Client: A phenylalanine flanked by cysteine and proline marks the site on my target, the peptidase S59 domain of yeast nucleoporin NUP100/NSP100.

Target: KNNYYISPSIETLGNKSLIELRKINNLVIGHRNYGKVEFLEPVDLLNTPLDTLCGDLVTFGPKSCSIYENCSIKPEKGEGINVRCRVTLYSCFPIDKETRKPIKNITHPLLKRSIAKLKENPVYKFESYDPVTGTYSYTIDHP

Starting nanobody: QVQLVESGGGMVQPGGSLRLSCAASGFTFSKYYMSWVRRAPGKGPEWVSTISDGGEDKYYADSVKGRFTISRDNAKNTLYLQMNSLKPEDTALYYCARMRNKITPFLNDYYWGQGTQVTVSS

Computed backbone of the complex, before any changes:
């Protein structure tokens, strides 16, 4: 899985007992180019093949992150990795519809309006947006 | 092809009630958060309510809290909006919207139905 990283490492996770795998704290799955997911509650990896975490259960693309999209049966709320998490996405700049180019000017009125729209989403709870880098963070109660 | 068909709109007097339905097809309904969005005459879209894929979490705009109830029946692939204590300002074309299960900020990423008209007047 090119450019993905995970903490704790796959080696560390693979050495844990079955009891320990049911309560893994501070799991992070990231992609060097696109973003990261920080699981804010303990995850249960007992029934999750570790090799499916990066790039299968958690997938990144430009300005996007999906969790459980490729899974036919998603765990119940609070099970597996279906827990509260923080998602950070890199290089998220709105596109000016007339010029068709990213808006990187921090004083641009369309940028301010776009940021305000991010804050209005009741499911993806806004945390921060850095207009210099286009780094966007939000939390979601369960993916 | 994703298809969302709203129904249940109509004309009611202030204080009345209506129940909107949205029949969904062309996708696995139970995997998606669903929303109601409305558009009043001369205004842009206004978010009304959202429900999680399992139906356990429900979210409402302040303007409708306590009066509207969102629900879903995953066995029937149907989304509902129970609207009580209707006011003239609730007059709008109401749309069923499928939220993406993938977050892409700054993109218009909903699928929309055709809408059902709700008119609240004396």
């Amino acid at each position: 899985k090119n450019n993905y990283y995970i903490s704790p490492s796959i080696e560390t996770l693979g050495n844990k007992s079955l009891i320990e795998l049911r309560k893994i704290n501070n799991l992070v799955i990231g992609h060097r180019n696109y973003g990261k997911v920080e699981f804010l509650e303990p995850v249960d990896l007992l029934n999750t093949p570790l090799d499916t975490l990066c790039g299968d259960l958690v997938t990144f693309g430009p300005k996007s992150c999906s969790i459980y999209e490729n899974c036919s049966i998603k765990p119940e709320k609070g099970e597996g990795i279906n827990v509260r998490c923080r998602v950070t996405l890199y290089s998220c700049f709105p596109i000016d519809k007339e010029t068709r180019k990213p808006i990187k000017n921090i004083t641009h009125p369309l940028l301010k309006r776009s940021i305000a729209k991010l804050k209005e989403n009741p499911v993806y709870k806004f945390e921060s947006y850095d207009p210099v880098t286009g780094t966007y963070s939000y939390t979601i109660d369960h993916p | 092809q994703v298809q969302l068909v709203e129904s249940g709109g109509g004309m009611v007097q202030p204080g009345g009630s209506l129940r909107l339905s949205c029949a969904a097809s062309g996708f696995t309904f139970s995997k998606y958060y669903m929303s109601w969005v409305r558009r009043a005459p001369g205004k842009g879209p206004e978010w009304v309510s959202t429900i999680s894929d399992g139906g356990e979490d429900k979210y409402y705009a302040d303007s409708v809290k306590g009066r509207f109830t969102i629900s879903r029946d995953n066995a029937k692939n149907t989304l509902y909006l129970q609207m009580n204590s209707l006011k003239p300002e609730d007059t709008a074309l109401y749309y069923c919207a499928r939220m993406r299960n993938k977050i892409t900020p700054f993109l218009n990423d909903y699928y929309w139905g055709q809408g059902t008209q709700v008119t609240v007047s004396s």

Consultant: All structures and effects here are computed, with no laboratory measurement behind them. Numbering runs sequentially along each chain, following no antibody scheme.

Client: With aspartate in place of CDR3's Thr104, which grazes target Lys63 and Ser64, does the nanobody hold on as well?

Consultant: Yes, about as well, by prediction. The pose is too uncertain to interpret, and Thr104 stays.

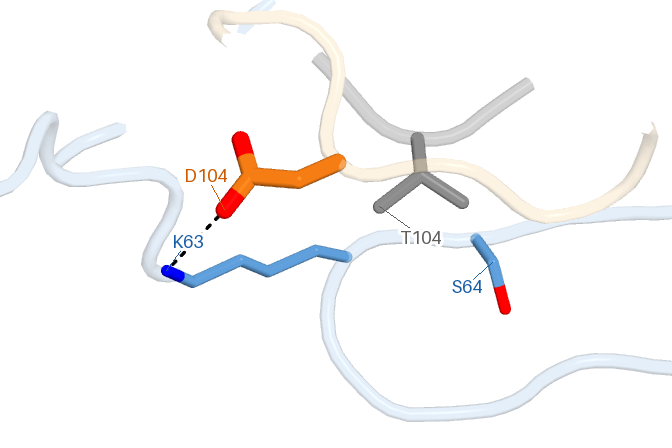
Aspartate (orange) in place of Thr104 (gray), with target Lys63 and Ser64 (blue). Throughout, dashed lines are the polar contacts of just the one model drawn; only those that persist from model to model count as bonds in the text.

Client: CDR1's Lys31 hydrogen-bonds to the backbone of target Cys71. Is arginine in its place an upgrade?

Consultant: More of a predicted sidegrade. No reliable pose emerges, and the parent sequence, our best so far, stands.

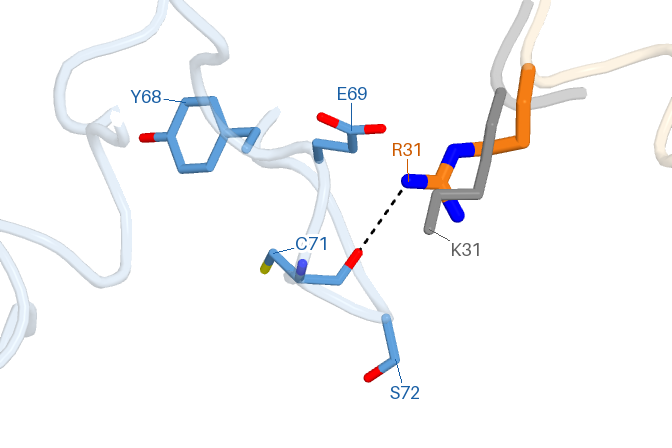
Arginine in place of Lys31, with target Tyr68, Glu69, Cys71 and Ser72.

Client: Does binding drop with lysine in place of CDR3's Leu107, which has no consistent target contact?

Consultant: No, predicted binding climbs. Lysine finds no consistent partner either, so contacts don't explain the gain. Lys107 joins the parent sequence.

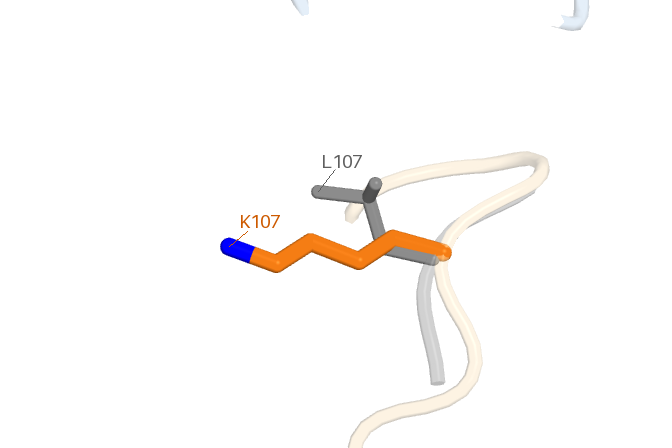
Lysine in place of Leu107, with no target residue near enough to draw.

Client: CDR3's Ile103 rests against target Tyr124 and Tyr138. Does alanine in its place improve or spoil binding?

Consultant: Seemingly neither, as modelled, so Ile103 stays. Alanine still reaches both tyrosines, suggesting the extra bulk is dispensable, though the binder's Arg100 and Lys102 lose contacts.

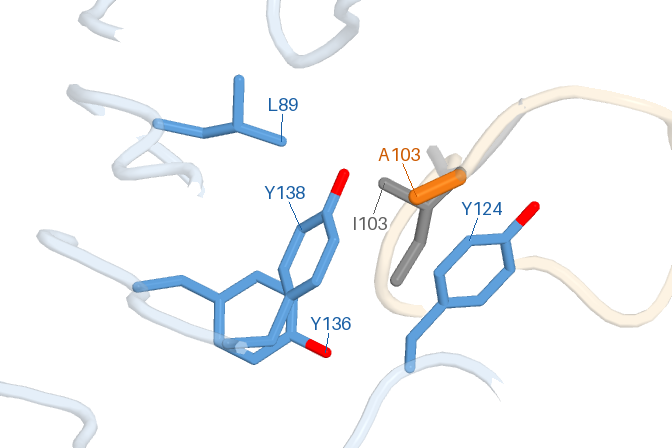
Alanine in place of Ile103, with target Leu89, Tyr124, Tyr136 and Tyr138.

Client: CDR2's Asp57 forms a salt bridge with target Lys77 and a hydrogen bond with His142. Which binds more tightly, the parent sequence or a mutant with histidine in place of Asp57?

Consultant: The parent sequence is expected to, and it stands. The mutant's pose is uncertain, though the bulkier ring may fit poorly.

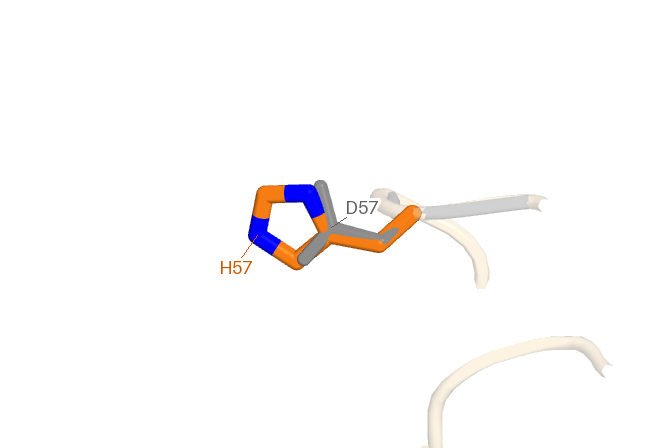
Histidine in place of Asp57, with the old binder laid onto the new pose and no target residue near enough to draw.

Client: CDR3's Phe106 nestles among target Cys92, Phe93, Pro94, Ser114, Leu118 and Tyr129. With valine in its place, does the nanobody still hold on as well?

Consultant: No, its predicted hold is far weaker, so Phe106 stays. There is no dependable pose, but valine is probably too short to fill this largely hydrophobic pocket.

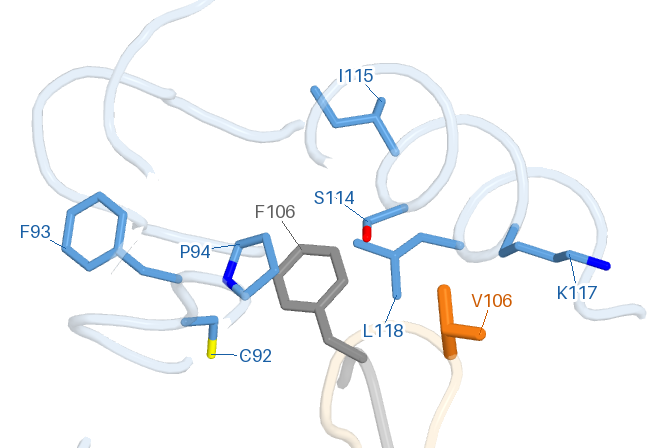
Valine in place of Phe106, with target Cys92, Phe93, Pro94, Ser114 and Leu118 among its neighbours.

Client: In the starting model, the backbone of CDR3's Arg100 hydrogen-bonds to target Tyr124. Is methionine in place of Arg100 an upgrade?

Consultant: No, a computed downgrade, and it is dropped. The pose is unresolved, and methionine could make the same backbone bond, so that contact doesn't explain the loss.

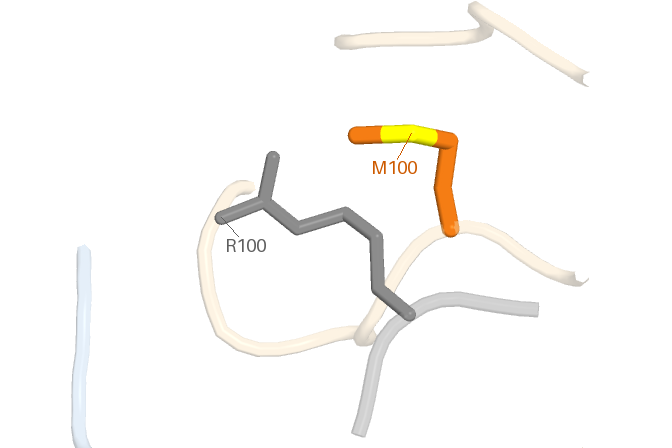
Methionine in place of Arg100, with no target residue near enough to draw.

Client: Take two CDR3 mutations together: leucine in place of Met99, which brushes target Asn121, and aspartate in place of Thr104, beside target Lys63 and Ser64. Does binding drop?

Consultant: No, predicted binding holds steady, and neither is kept. Leu99 has no regular partner, while Asp104 forms a salt bridge with Lys63. Elsewhere, the binder's Lys31 gains hydrogen bonds while its Asp57 and Arg100 lose theirs, so the changes may cancel.

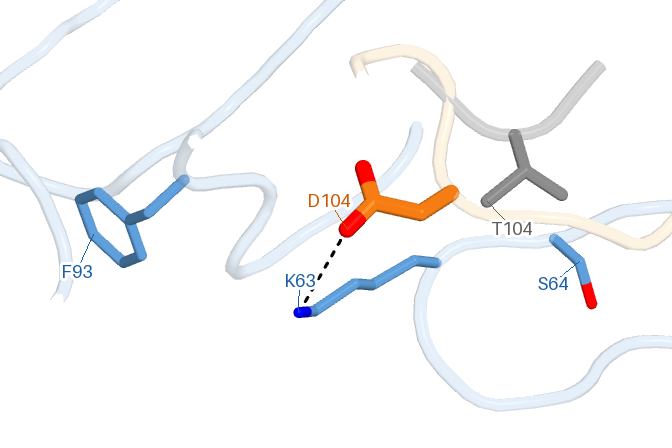
Aspartate in place of Thr104, with target Lys63, Ser64 and Phe93.

Client: Also in CDR3, consider leucine in place of the pocket-bound Phe106, plus histidine in place of Tyr110, which skims target Asn121. Does that improve or spoil binding?

Consultant: It is predicted to spoil it, so both are discarded. No trustworthy pose emerges. Leucine may be a poor substitute for the flat aromatic ring, but either mutation could be responsible.

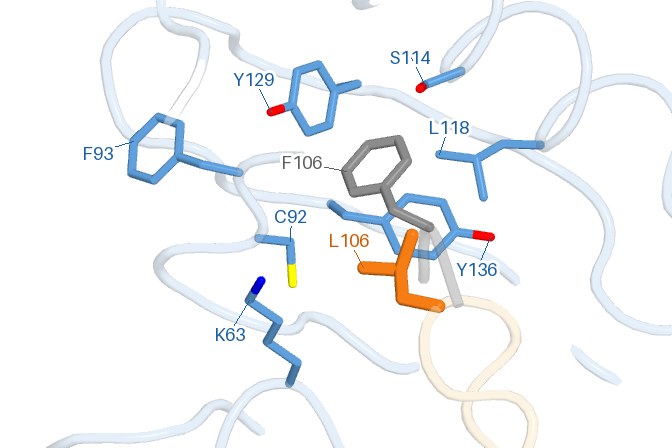
Leucine in place of Phe106, with target Cys92, Phe93, Ser114, Leu118 and Tyr129 among its neighbours.

Client: In the current parent sequence, CDR1's Lys31 only grazes target Glu69. Put arginine in its place again: which version binds more tightly?

Consultant: The mutant, by a slight predicted margin, so Arg31 is carried forward. It hydrogen-bonds to the backbone of target Tyr68 and Cys71, plausibly because its broad guanidinium group can span several carbonyls. The same mutation was neutral before Lys107 arrived, so the benefit may depend on context.

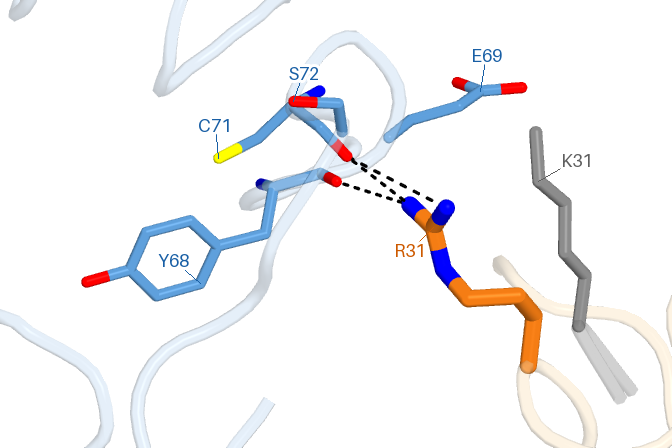
Arginine in place of Lys31, with target Tyr68, Glu69, Cys71 and Ser72.

Client: The binder's Arg100 now makes only glancing contact with target Tyr124. With isoleucine in its place, does the mutant hold on as well?

Consultant: No, less well in the prediction, so Arg100 stays. Isoleucine also grazes Tyr124, but CDR2 loses hydrogen bonds to target Asp141 and His142. Since both hydrophobic replacements fare worse, arginine may support the interface indirectly.

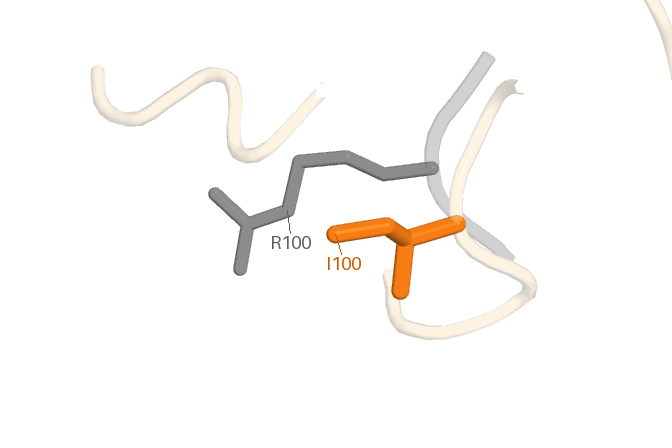
Isoleucine in place of Arg100, with no target residue near enough to draw.

Client: The binder's Arg31 bonds to the target backbone at Tyr68 and Cys71. Is valine in its place an upgrade?

Consultant: No, a slight modelled downgrade, and Arg31 remains. Valine merely brushes target Cys71, Ser72 and Lys74. Its side chain cannot donate hydrogen bonds, which may explain the cost, although CDR2's contacts shift too.

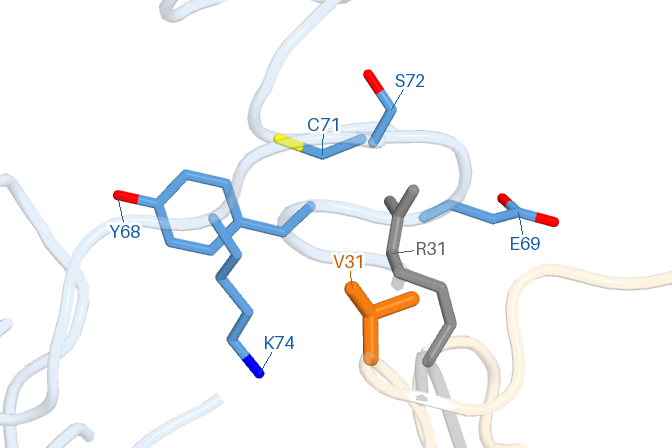
Valine in place of Arg31, with target Tyr68, Glu69, Cys71, Ser72 and Lys74.

Client: Judge phenylalanine in place of Ile103, which lies against target Tyr124 and Tyr138, together with aspartate in place of Thr104, near target Lys63 and Ser64. Does binding drop?

Consultant: Yes, computed binding drops, and neither is adopted. Asp104 pairs with Lys63, but Phe103 leaves the tyrosines and only skims Lys63 and Ser64, while the binder's Pro105 loses target Leu89. Asp104 looked harmless earlier, so an oversized ring is the likelier cause.

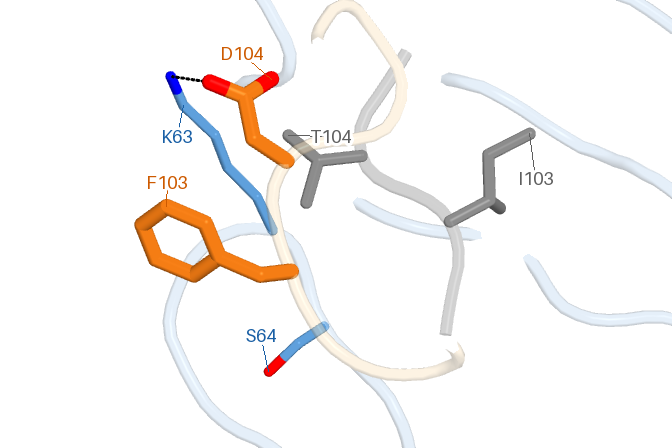
Phenylalanine in place of Ile103 and aspartate in place of Thr104, with target Lys63 and Ser64 and the old binder laid onto the new pose.

Client: The binder's Asp57 engages target Lys77 and His142, but now also sits near the target's negatively charged Asp141. Does serine in its place, with aspartate in place of Thr104 beside target Lys63, improve or spoil binding?

Consultant: It is expected to improve it, and both enter the parent sequence. Ser57 gives up the salt bridge but keeps the His142 hydrogen bond, probably easing repulsion from Asp141 without histidine's bulk. Asp104 bridges to Lys63, while the binder's Ile103 leaves its tyrosines. Serine never appears alone, so the credit belongs to the pair.

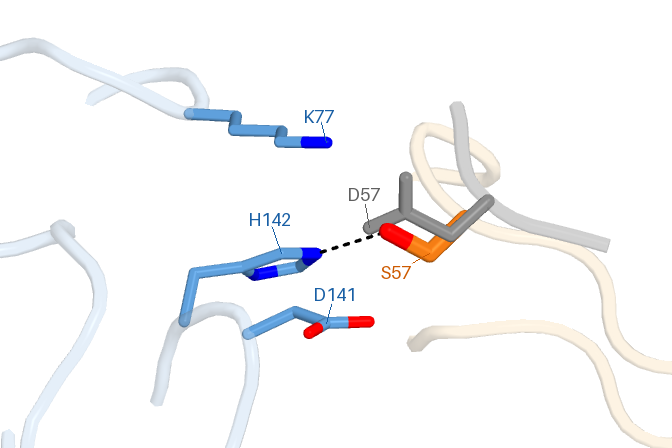
Serine in place of Asp57, with target Lys77, Asp141 and His142.

Client: Take leucine in place of CDR2's Ser52, which lightly touches target His142, plus valine in place of Phe106 in its pocket. Which binds more tightly, mutant or parent sequence?

Consultant: The parent sequence, by a wide predicted margin, so it stands. The mutant cannot be placed reliably. Val106 alone was already very damaging, so an underfilled pocket could account for this, leaving Leu52's effect unknown.

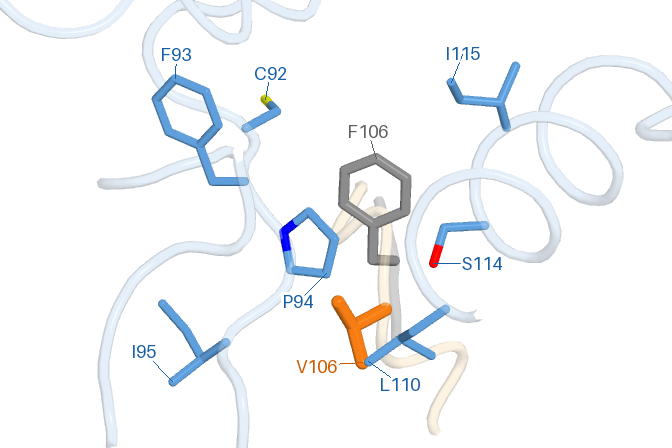
Valine in place of Phe106, with target Cys92, Phe93, Pro94, Ser114 and Ile115 among its neighbours.

Client: Which design comes out best?

Consultant: The one carrying Arg31, Ser57, Asp104 and Lys107. Its predicted binding is far better than the starting nanobody's, with moderate confidence in the modelled interface.

Final nanobody: QVQLVESGGGMVQPGGSLRLSCAASGFTFSRYYMSWVRRAPGKGPEWVSTISDGGESKYYADSVKGRFTISRDNAKNTLYLQMNSLKPEDTALYYCARMRNKIDPFKNDYYWGQGTQVTVSS

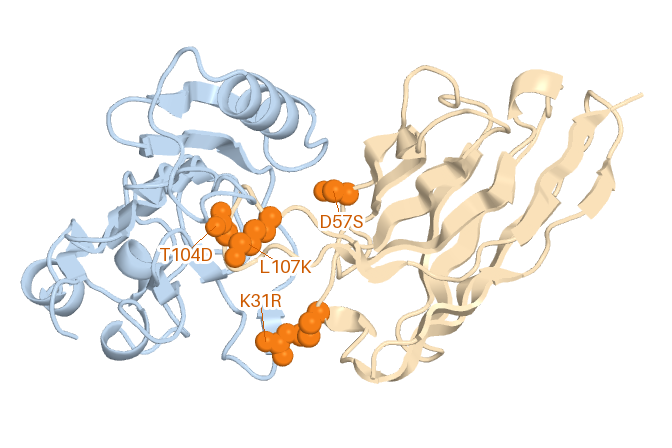
The final complex, with the target pale blue, the binder pale orange and the changed side chains as orange spheres.

Client: So what does this target want from a binder?

Consultant: Above all, the predictions favor phenylalanine at binder position 106, in the pocket around target Phe93, Leu118 and Tyr129, with the binder's Pro105 alongside. The binder's Tyr33, Trp47, Thr50 and Tyr59 cover target Pro122 and Val123, and its Asp53 pairs with target Lys74, though no mutation tests those contacts.

They also favor small, neutral serine at 57, near target Asp141 and His142, combined with aspartate at 104, facing target Lys63. Arginine at 31 offers a slight edge along the target backbone, and lysine at 107 helps without an evident partner. They argue against shrinking Phe106, putting histidine at 57, swapping Arg100 for a hydrophobic residue and, less certainly, placing a bulky ring at 103.